The binder covers a surface built from an exposed strand, a tryptophan-rich hydrophobic patch and a neighboring helix. This surface belongs to the Protein BREAST CANCER SUSCEPTIBILITY 1 homolog of Geodia barretti, possibly a single domain of it.

Target sequence: MIFPTVTHLITIANQSKCCARTMKFLCAVAQGKWIVSFQWVIKCHQEKQWVDESPYEVLGTILEDRNFITYAPQKGRENAMLKVAGQLFSGCEFFLTGDLCQPLPSKLDLEHLIKMAGGTVLDVDPRNSSLSEHLIHPYHAASSSSYLIVLASGPTFCPDTQKYTTPCIFQVSPSWIFDCLSEFKLLL

Starting design, an 86-residue minibinder: DDFEEFVEKLEEILDKAKDSAEGELAIKKILVEKLNEFTGFFKLPHDENGKIKGPLTEEDLADLKEIFKEFLEDLKEAFEELLKSQ

Folding the sequences together gives this model.
């Protein structure tokens, strides 16, 4: 896949420097890539030299016709430059269940996004296997006293919260994953 | 130049598609979809401080221009398919 060698994602950004929340945008945030408006391309071409990216950097996304300015691209880049820092979902384990049908991304696309953000995708429902004997501490979590297993399901899945009552296991929808990346924050 | 010619051709296609309220709505939907899907990618070497290494070459200039041309071609194809669906 070519994304690991990519350094810059070019997108269309509005006057407030917000762009559509696409899977490619979320992957670029997860990987700490430059996300710059198309105007950077125009400027480089006009000047016939590589100009500084910072004035053209995307600041957020358009959500329900409103600008959601979070600086997630900047946060992702700064985190990636701290070579020893964990990625957003480092220490997070995900078990995907339920129907992942349109308009949601496919299960494969969602697994790819999780892995791009440093998360682990589980093959077996954690209810049906022994919990890890090692504590897993998500790098970006506020607490380090327990492990975190994050479960994601489609919009038609009605999770049985009684099955996952331990404080270490959270049942979330795919939108939680998108929201975390859109803020570059583990929203617990 | 070649870019201006592409823009003129797109304008002609849009004018032909605007002859009805249904065509106007379809054009708007296609435009929104293509703008939301637009992405370009670069693999640019950076030094250890995160600065782009080396000068912008003639090949790099062509690559910058090609990204924009590819978007316009995708848009043109989508509008041409709209006209055929009538």
């Amino acid at each position: 896949m070519i994304f690991p060698t990519v350094t810059h994602l070019i997108t269309i950004a509005n006057q407030s420097k917000c762009c559509a929340r696409t899977m490619k945008f979320l992957c670029a945030v997860a990987q700490g890539k430059w996300i710059v408006s198309f105007q950077w391309v125009i400027k480089c071409h006009q000047e016939k030299q590589w100009v500084d990216e910072s004035p053209y950097e995307v600041l957020g996304t358009i959500l329900e016709d409103r600008n959601f300015i979070t600086y997630a691209p900047q946060k992702g880049r700064e985190n990636a430059m701290l070579k020893v820092a964990g990625q957003l979902f480092s220490g997070c384990e995900f078990f995907l269940t339920g129907d992942l049908c349109q308009p949601l991304p496919s299960k494969l696309d969602l697994e790819h996004l999780i892995k791009m953000a440093g998360g682990t995708v589980l093959d077996v429902d954690p209810r049906n296997s022994s919990l890890s004997e090692h504590l897993i501490h998500p790098y970006h979590a506020a607490s380090s006293s327990s492990y975190l297993i994050v479960l994601a399901s489609g919009p038609t899945f009605c999770p049985d919260t009684q099955k996952y009552t331990t404080p270490c296991i959270f049942q979330v929808s795919p939108s939680w994953i998108f929201d975390c990346l859109s803020e570059f924050k583990l929203l617990l | 130049d070649d870019f201006e010619e592409f823009v003129e051709k797109l304008e002609e296609i849009l004018d032909k598609a605007k002859d009805s309220a249904e065509g106007e709505l379809a054009i708007k939907k296609i435009l929104v979809e293509k703008l939301n899907e637009f992405t370009g990618f670069f693999k640019l070497p950076h030094d250890e401080n995160g600065k782009i290494k080396g000068p912008l070459t003639e090949e790099d200039l062509a690559d910058l221009k090609e990204i924009f041309k590819e978007f316009l071609e995708d848009l043109k194809e989508a509008f041409e398919e709209l006209l055929k669906s009538q």

All structures and binding outcomes here are computational predictions, not experimental measurements. Each mutant is made from and compared with the parent, the best design so far.

## Mutant 1

Problem: Binder Phe42 pairs its backbone with target Thr7 and His8, while its ring rests on target Ile10 and Trp40. What does F42T do?

Solution: The calculation disfavors it and cannot place the binder reliably. Threonine suits strands, but is probably too small and polar to cover this hydrophobic spot.

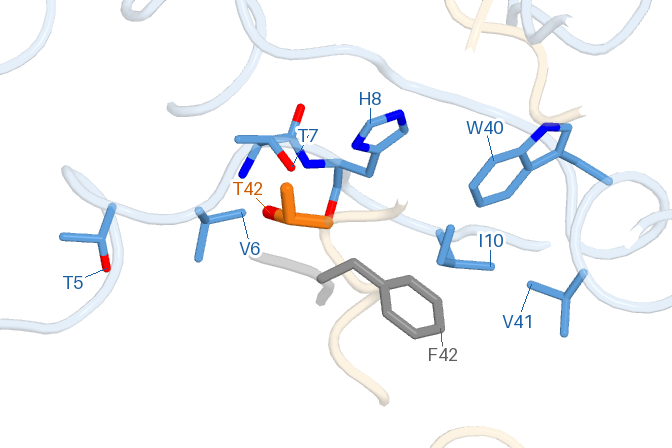
F42T laid onto the parent's pose near target Thr7, His8, Ile10 and Trp40, with the old side chain gray, the new one orange and target residues blue. Throughout, dashed lines are the polar contacts of just the one model drawn; the text goes by what most predictions agree on, which may be fewer bonds.

## Mutant 2

Problem: Binder Leu44 and Ile52 both touch target His8 and Trp50, and binder Leu64 lies against target Val41, Cys44, His45 and Trp50. How does L44F/I52V/L64E fare?

Solution: It is predicted to diminish binding, and its docking is uncertain. Burying a glutamate may be costly, though either size change could also disturb the packing.

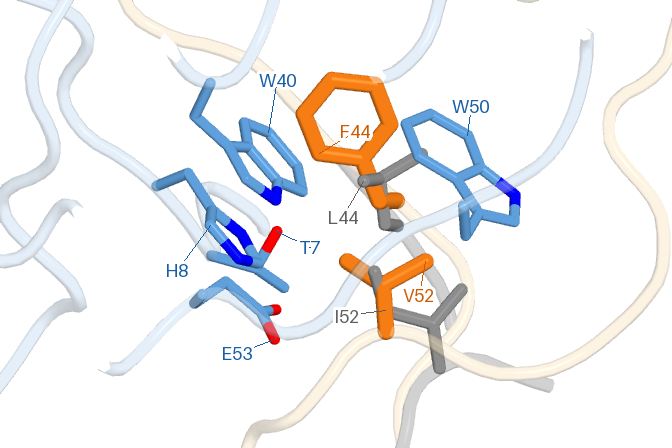
I52V and L44F near target His8, Trp40 and Trp50.

## Mutant 3

Problem: Binder Ala62, in the third helix, has no lasting contact with the target. What is the effect of A62K?

Solution: The mutant is favored by the calculation and becomes the parent. Lys62 makes no lasting contact either, so the interface does not explain the gain.

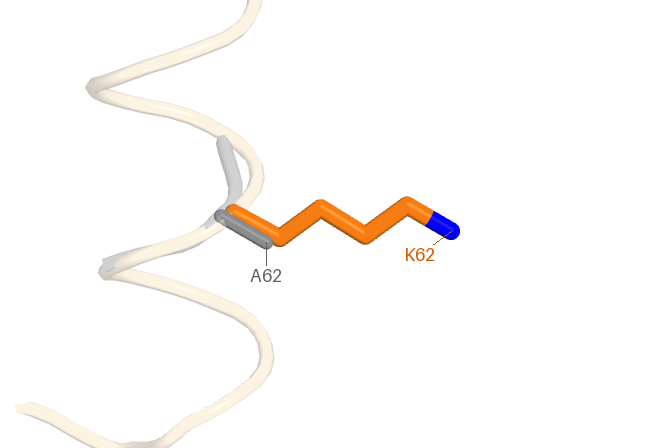
A62K, with no target residue close enough to draw.

## Mutant 4

Problem: Binder Thr39 touches target Leu9 and hydrogen-bonds to target Lys24. Binder His46 hydrogen-bonds to target Trp34 and Glu53, and binder Phe68 meets target Phe38. What follows from T39Y/H46R/F68E?

Solution: Together predicted to boost binding, all three are carried forward. Tyr39 lies against target Lys24, Arg46 forms a salt bridge with target Glu53, and Glu68 hydrogen-bonds to target His45 while still touching target Phe38. The new polar pairings may help, but their shares cannot be separated.

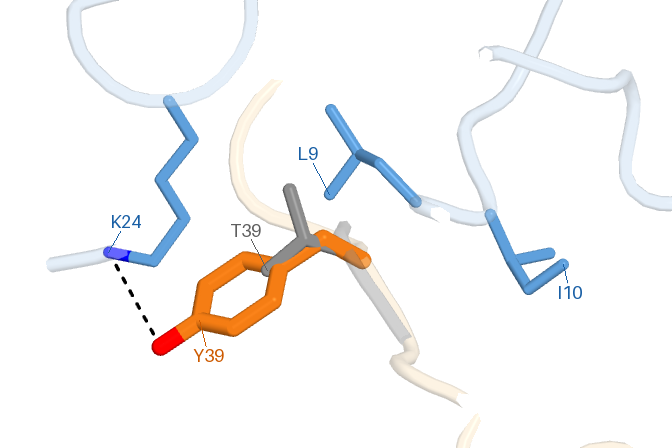
T39Y near target Leu9, Ile10 and Lys24.

## Mutant 5

Problem: Binder Arg46 holds that salt bridge, and binder Leu56 sits against target Lys48, Gln49 and Trp50. What happens with R46Q/L56P?

Solution: The calculation favors the pair, making it the parent. Gln46 gives up the bridge and touches target Thr7, while Pro56 keeps the leucine's partners. Binder Ile52 regains target His8 and Trp40, perhaps because proline steadies the loop.

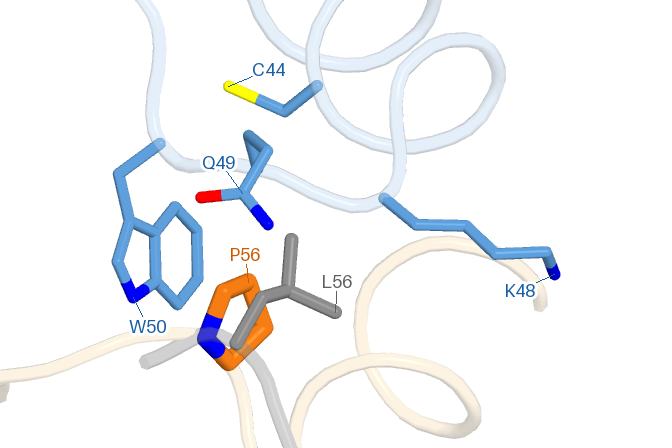
L56P near target Lys48, Gln49 and Trp50.

## Mutant 6

Problem: Binder Phe38 touches target Ile12 and Phe38, binder Ile52 touches target His8, Trp40 and Trp50, and binder Glu68 bonds to target His45. How does F38H/I52W/E68D compare?

Solution: It is strongly disfavored by the calculation, with no dependable binding position. Tryptophan may crowd the target's aromatic rings, histidine may be too polar, or aspartate may fall short.

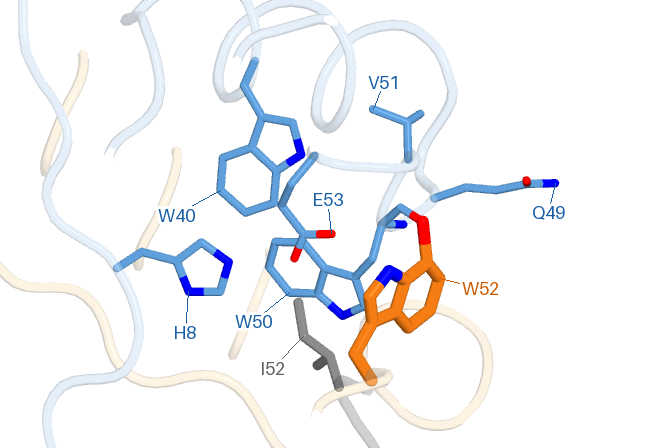
I52W near target His8, Trp40 and Trp50.

## Mutant 7

Problem: Binder Asp60 rests on target Trp50. D60N keeps its shape and removes its charge, with what effect?

Solution: This is predicted to diminish binding sharply. Asn60 still touches target Trp50, but binder Phe42, Lys43 and Ile52 each lose a partner as other loop contacts appear. The charge may help organize the loop, although the contacts hardly explain so large a drop.

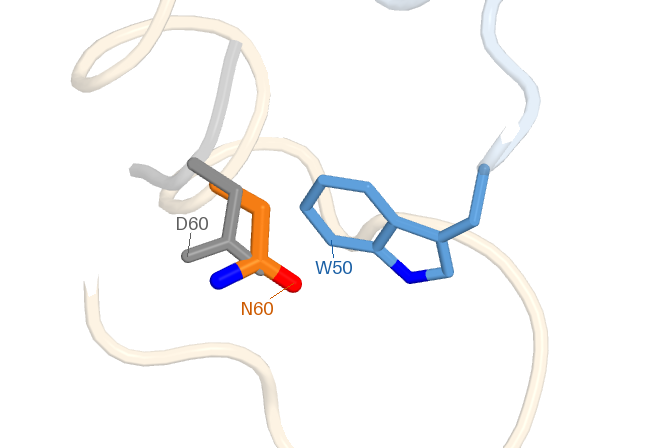
D60N beside target Trp50.

## Mutant 8

Problem: Binder Lys28, in the second helix, has no stable target contact. Binder Phe42 now covers target Ile10, Trp40 and Trp50. What comes of K28N/F42L?

Solution: Both mutations enter the parent, as the pair is predicted to boost binding. Asn28 hydrogen-bonds to target Asn14, Asn67 and the Asp65 backbone, and binder Leu25 and Leu31 gain contacts. Leu42 retains the strand pairing and target Trp40. Asparagine's amide, both donor and acceptor, plausibly anchors the helix, though neither mutation is tested alone.

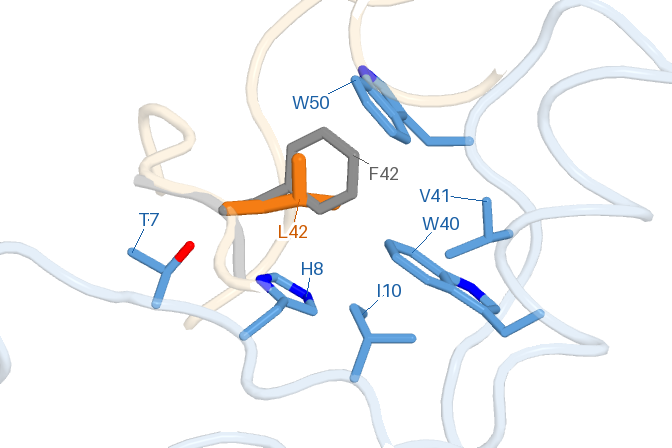
F42L near target Thr7, His8, Ile10 and Trp40.

## Mutant 9

Problem: Binder Lys65 leans on target His45, while binder Ala78 has no regular partner on the target. Where does K65I/A78K lead?

Solution: The calculation disfavors this mutant. Ile65 still meets target His45 and Lys78 finds no partner, but binder Asn28 loses its bond to target Asn14. A shift of the helices may be responsible.

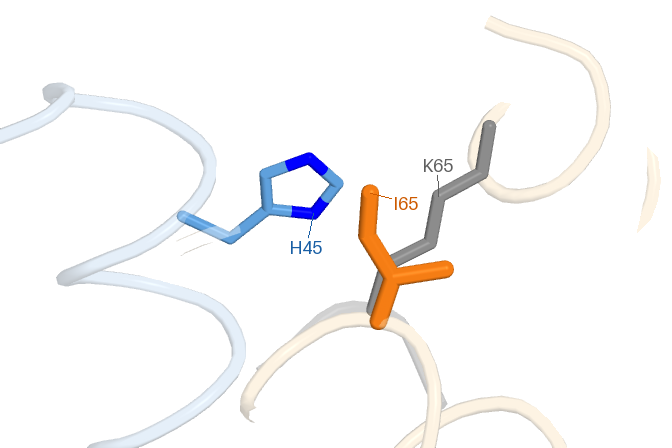
K65I beside target His45.

## Mutant 10

Problem: Binder Glu24 hydrogen-bonds to target Ser16 and Asn67, and binder Phe71 covers target Ile12 and Phe38. What does E24R/F71V do?

Solution: The pair is predicted to diminish binding. Val71 keeps both partners, but Arg24 holds none, and binder Asn28 loses its bonds to target Asn14 and Asn67. Arginine cannot accept hydrogen bonds as glutamate does, which may unravel this network; valine's smaller size could also contribute.

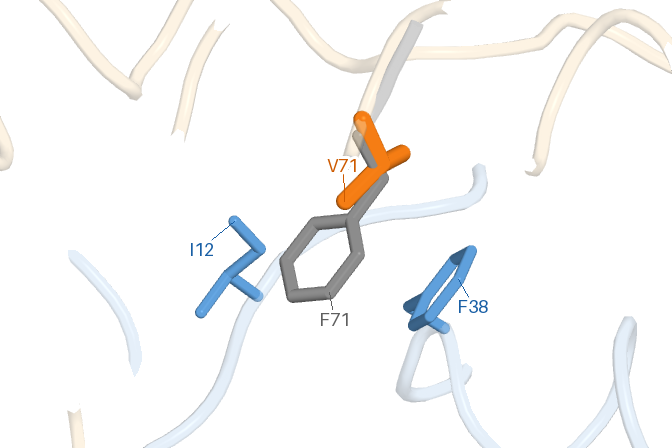
F71V near target Ile12 and Phe38.

## Mutant 11

Problem: Binder Leu31 nestles against target Ile12, Asn14 and Ile62. How does L31I compare?

Solution: Predicted binding is essentially unchanged, and the parent stays. Ile31 touches the same residues, suggesting that either branched hydrophobic shape fits.

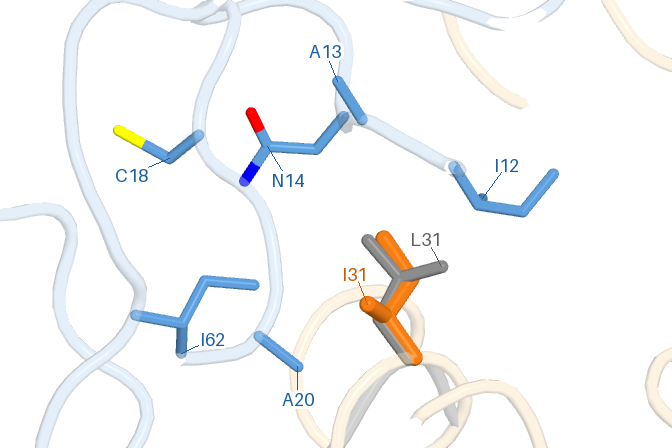
L31I near target Ile12, Asn14 and Ile62.

## Mutant 12

Problem: Binder Val32 contacts target Ile62. How does V32K fare?

Solution: The calculation is indifferent, so valine remains. Lys32 keeps that contact and adds a salt bridge to target Asp65. Such a bridge may earn little when water competes for both charges.

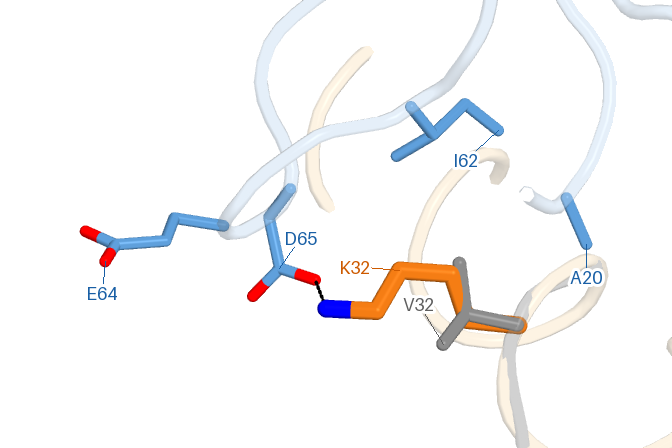
V32K near target Ile62 and Asp65.

## Mutant 13

Problem: Binder Asn36 only grazes target Ala20 and Thr22, and binder Lys65 touches target His45. What follows from N36Q/K65P?

Solution: The calculation heavily disfavors it and settles on no convincing complex. Proline lacks the backbone hydrogen a helix needs, making distortion of the third helix the likelier cause.

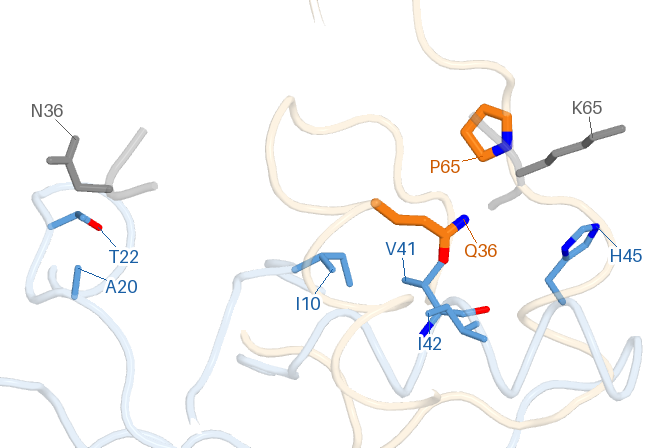
N36Q and K65P laid onto the parent's pose near target Ala20, Thr22 and His45.

## Mutant 14

Problem: Binder Lys29 forms a salt bridge with target Asp65, binder Gly50 brushes target Trp34 and Met81, and binder Asp60 rests on target Trp50. What happens with K29V/G50Y/D60W?

Solution: It is predicted to diminish binding greatly, and the binder's placement becomes doubtful. Losing Asp60 fits the D60N result, but removing the salt bridge or a flexible loop glycine could also hurt.

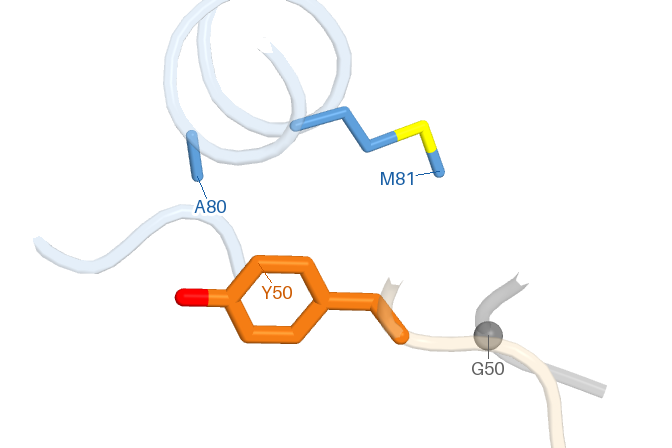
G50Y near target Ala80 and Met81.

## Mutant 15

Problem: Binder Leu14 lies just within reach of target Gln15, and binder Gln46 touches target Thr7. How does L14A/Q46N compare?

Solution: This mutant is disfavored by the calculation. Ala14 remains marginal to the interface, and Asn46 scarcely reaches target Thr7. The shorter reach may matter, as may lost packing within the binder.

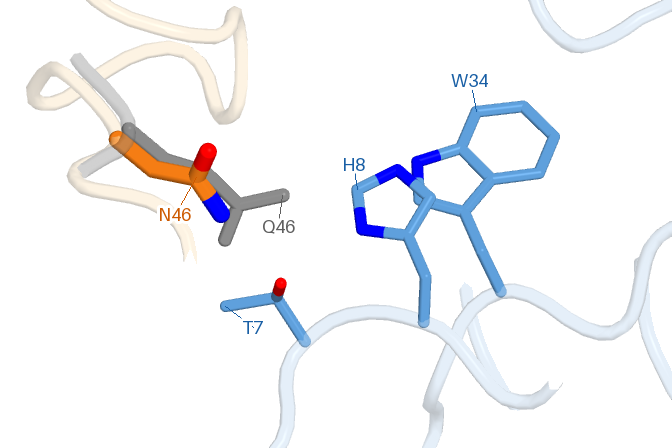
Q46N near target Thr7, His8 and Trp34.

## Mutant 16

Problem: Binder Asp15 has no persistent target contact, binder Phe38 touches target Ile12, and binder Gln46 touches target Thr7. What comes of D15E/F38L/Q46R?

Solution: The combination is predicted to boost binding and is kept. Glu15 hydrogen-bonds to target Gln15, Leu38 holds on to target Ile12, and Arg46 restores the bridge to target Glu53. Longer polar side chains may help, but an earlier mutant gained while losing this bridge, so arginine cannot take the credit alone.

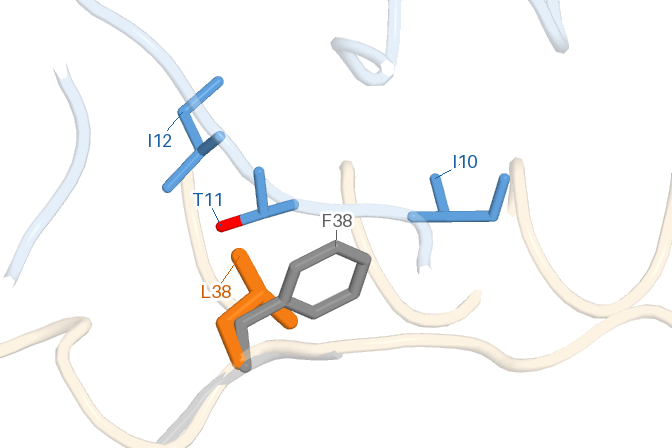
F38L near target Ile10, Thr11 and Ile12.

## What this target wants

Mutant 16 is the best design overall, far ahead of the start in the calculation and with a confidently predicted interface. It carries D15E/K28N/F38L/T39Y/F42L/H46R/L56P/A62K/F68E.

Final sequence: DDFEEFVEKLEEILEKAKDSAEGELAINKILVEKLNELYGFLKLPRDENGKIKGPPTEEDLKDLKEIEKEFLEDLKEAFEELLKSQ

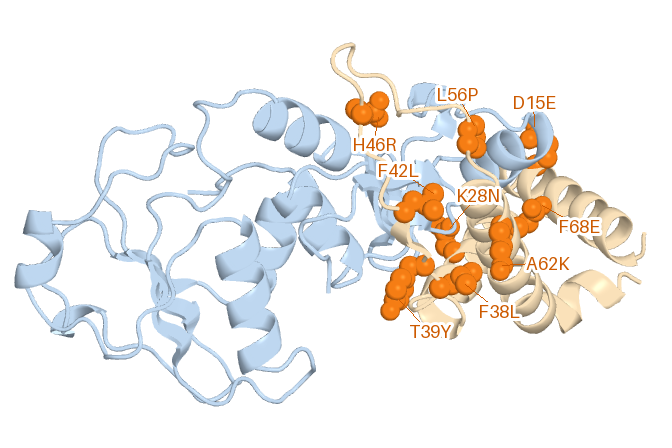
The final complex, with the target pale blue, the binder pale orange and side chains that differ from the start as orange spheres.

The predictions favor a binder strand, positions 40 to 42, paired with target Thr7, His8 and Ile10, with leucine or phenylalanine at 42 over target Trp40. Binder Leu44, Ile52, Pro56 and Leu64 enclose target Trp50, alongside the charged Asp60. Hydrophobic side chains at binder positions 31, 38 and 71 cover the area around target Ile12 and Phe38.

Around these patches, the favored designs use polar groups of suitable reach: binder Glu24 and Asn28 toward target Asn14, Ser16 and Asn67, binder Glu68 toward target His45, and arginine or glutamine at binder position 46.

The calculations argue most directly against threonine at binder position 42 and asparagine at 60. Combined mutants also caution against charge at 64, bulk at 52, arginine at 24 and proline within the third helix. An extra salt bridge does not by itself ensure better predicted binding.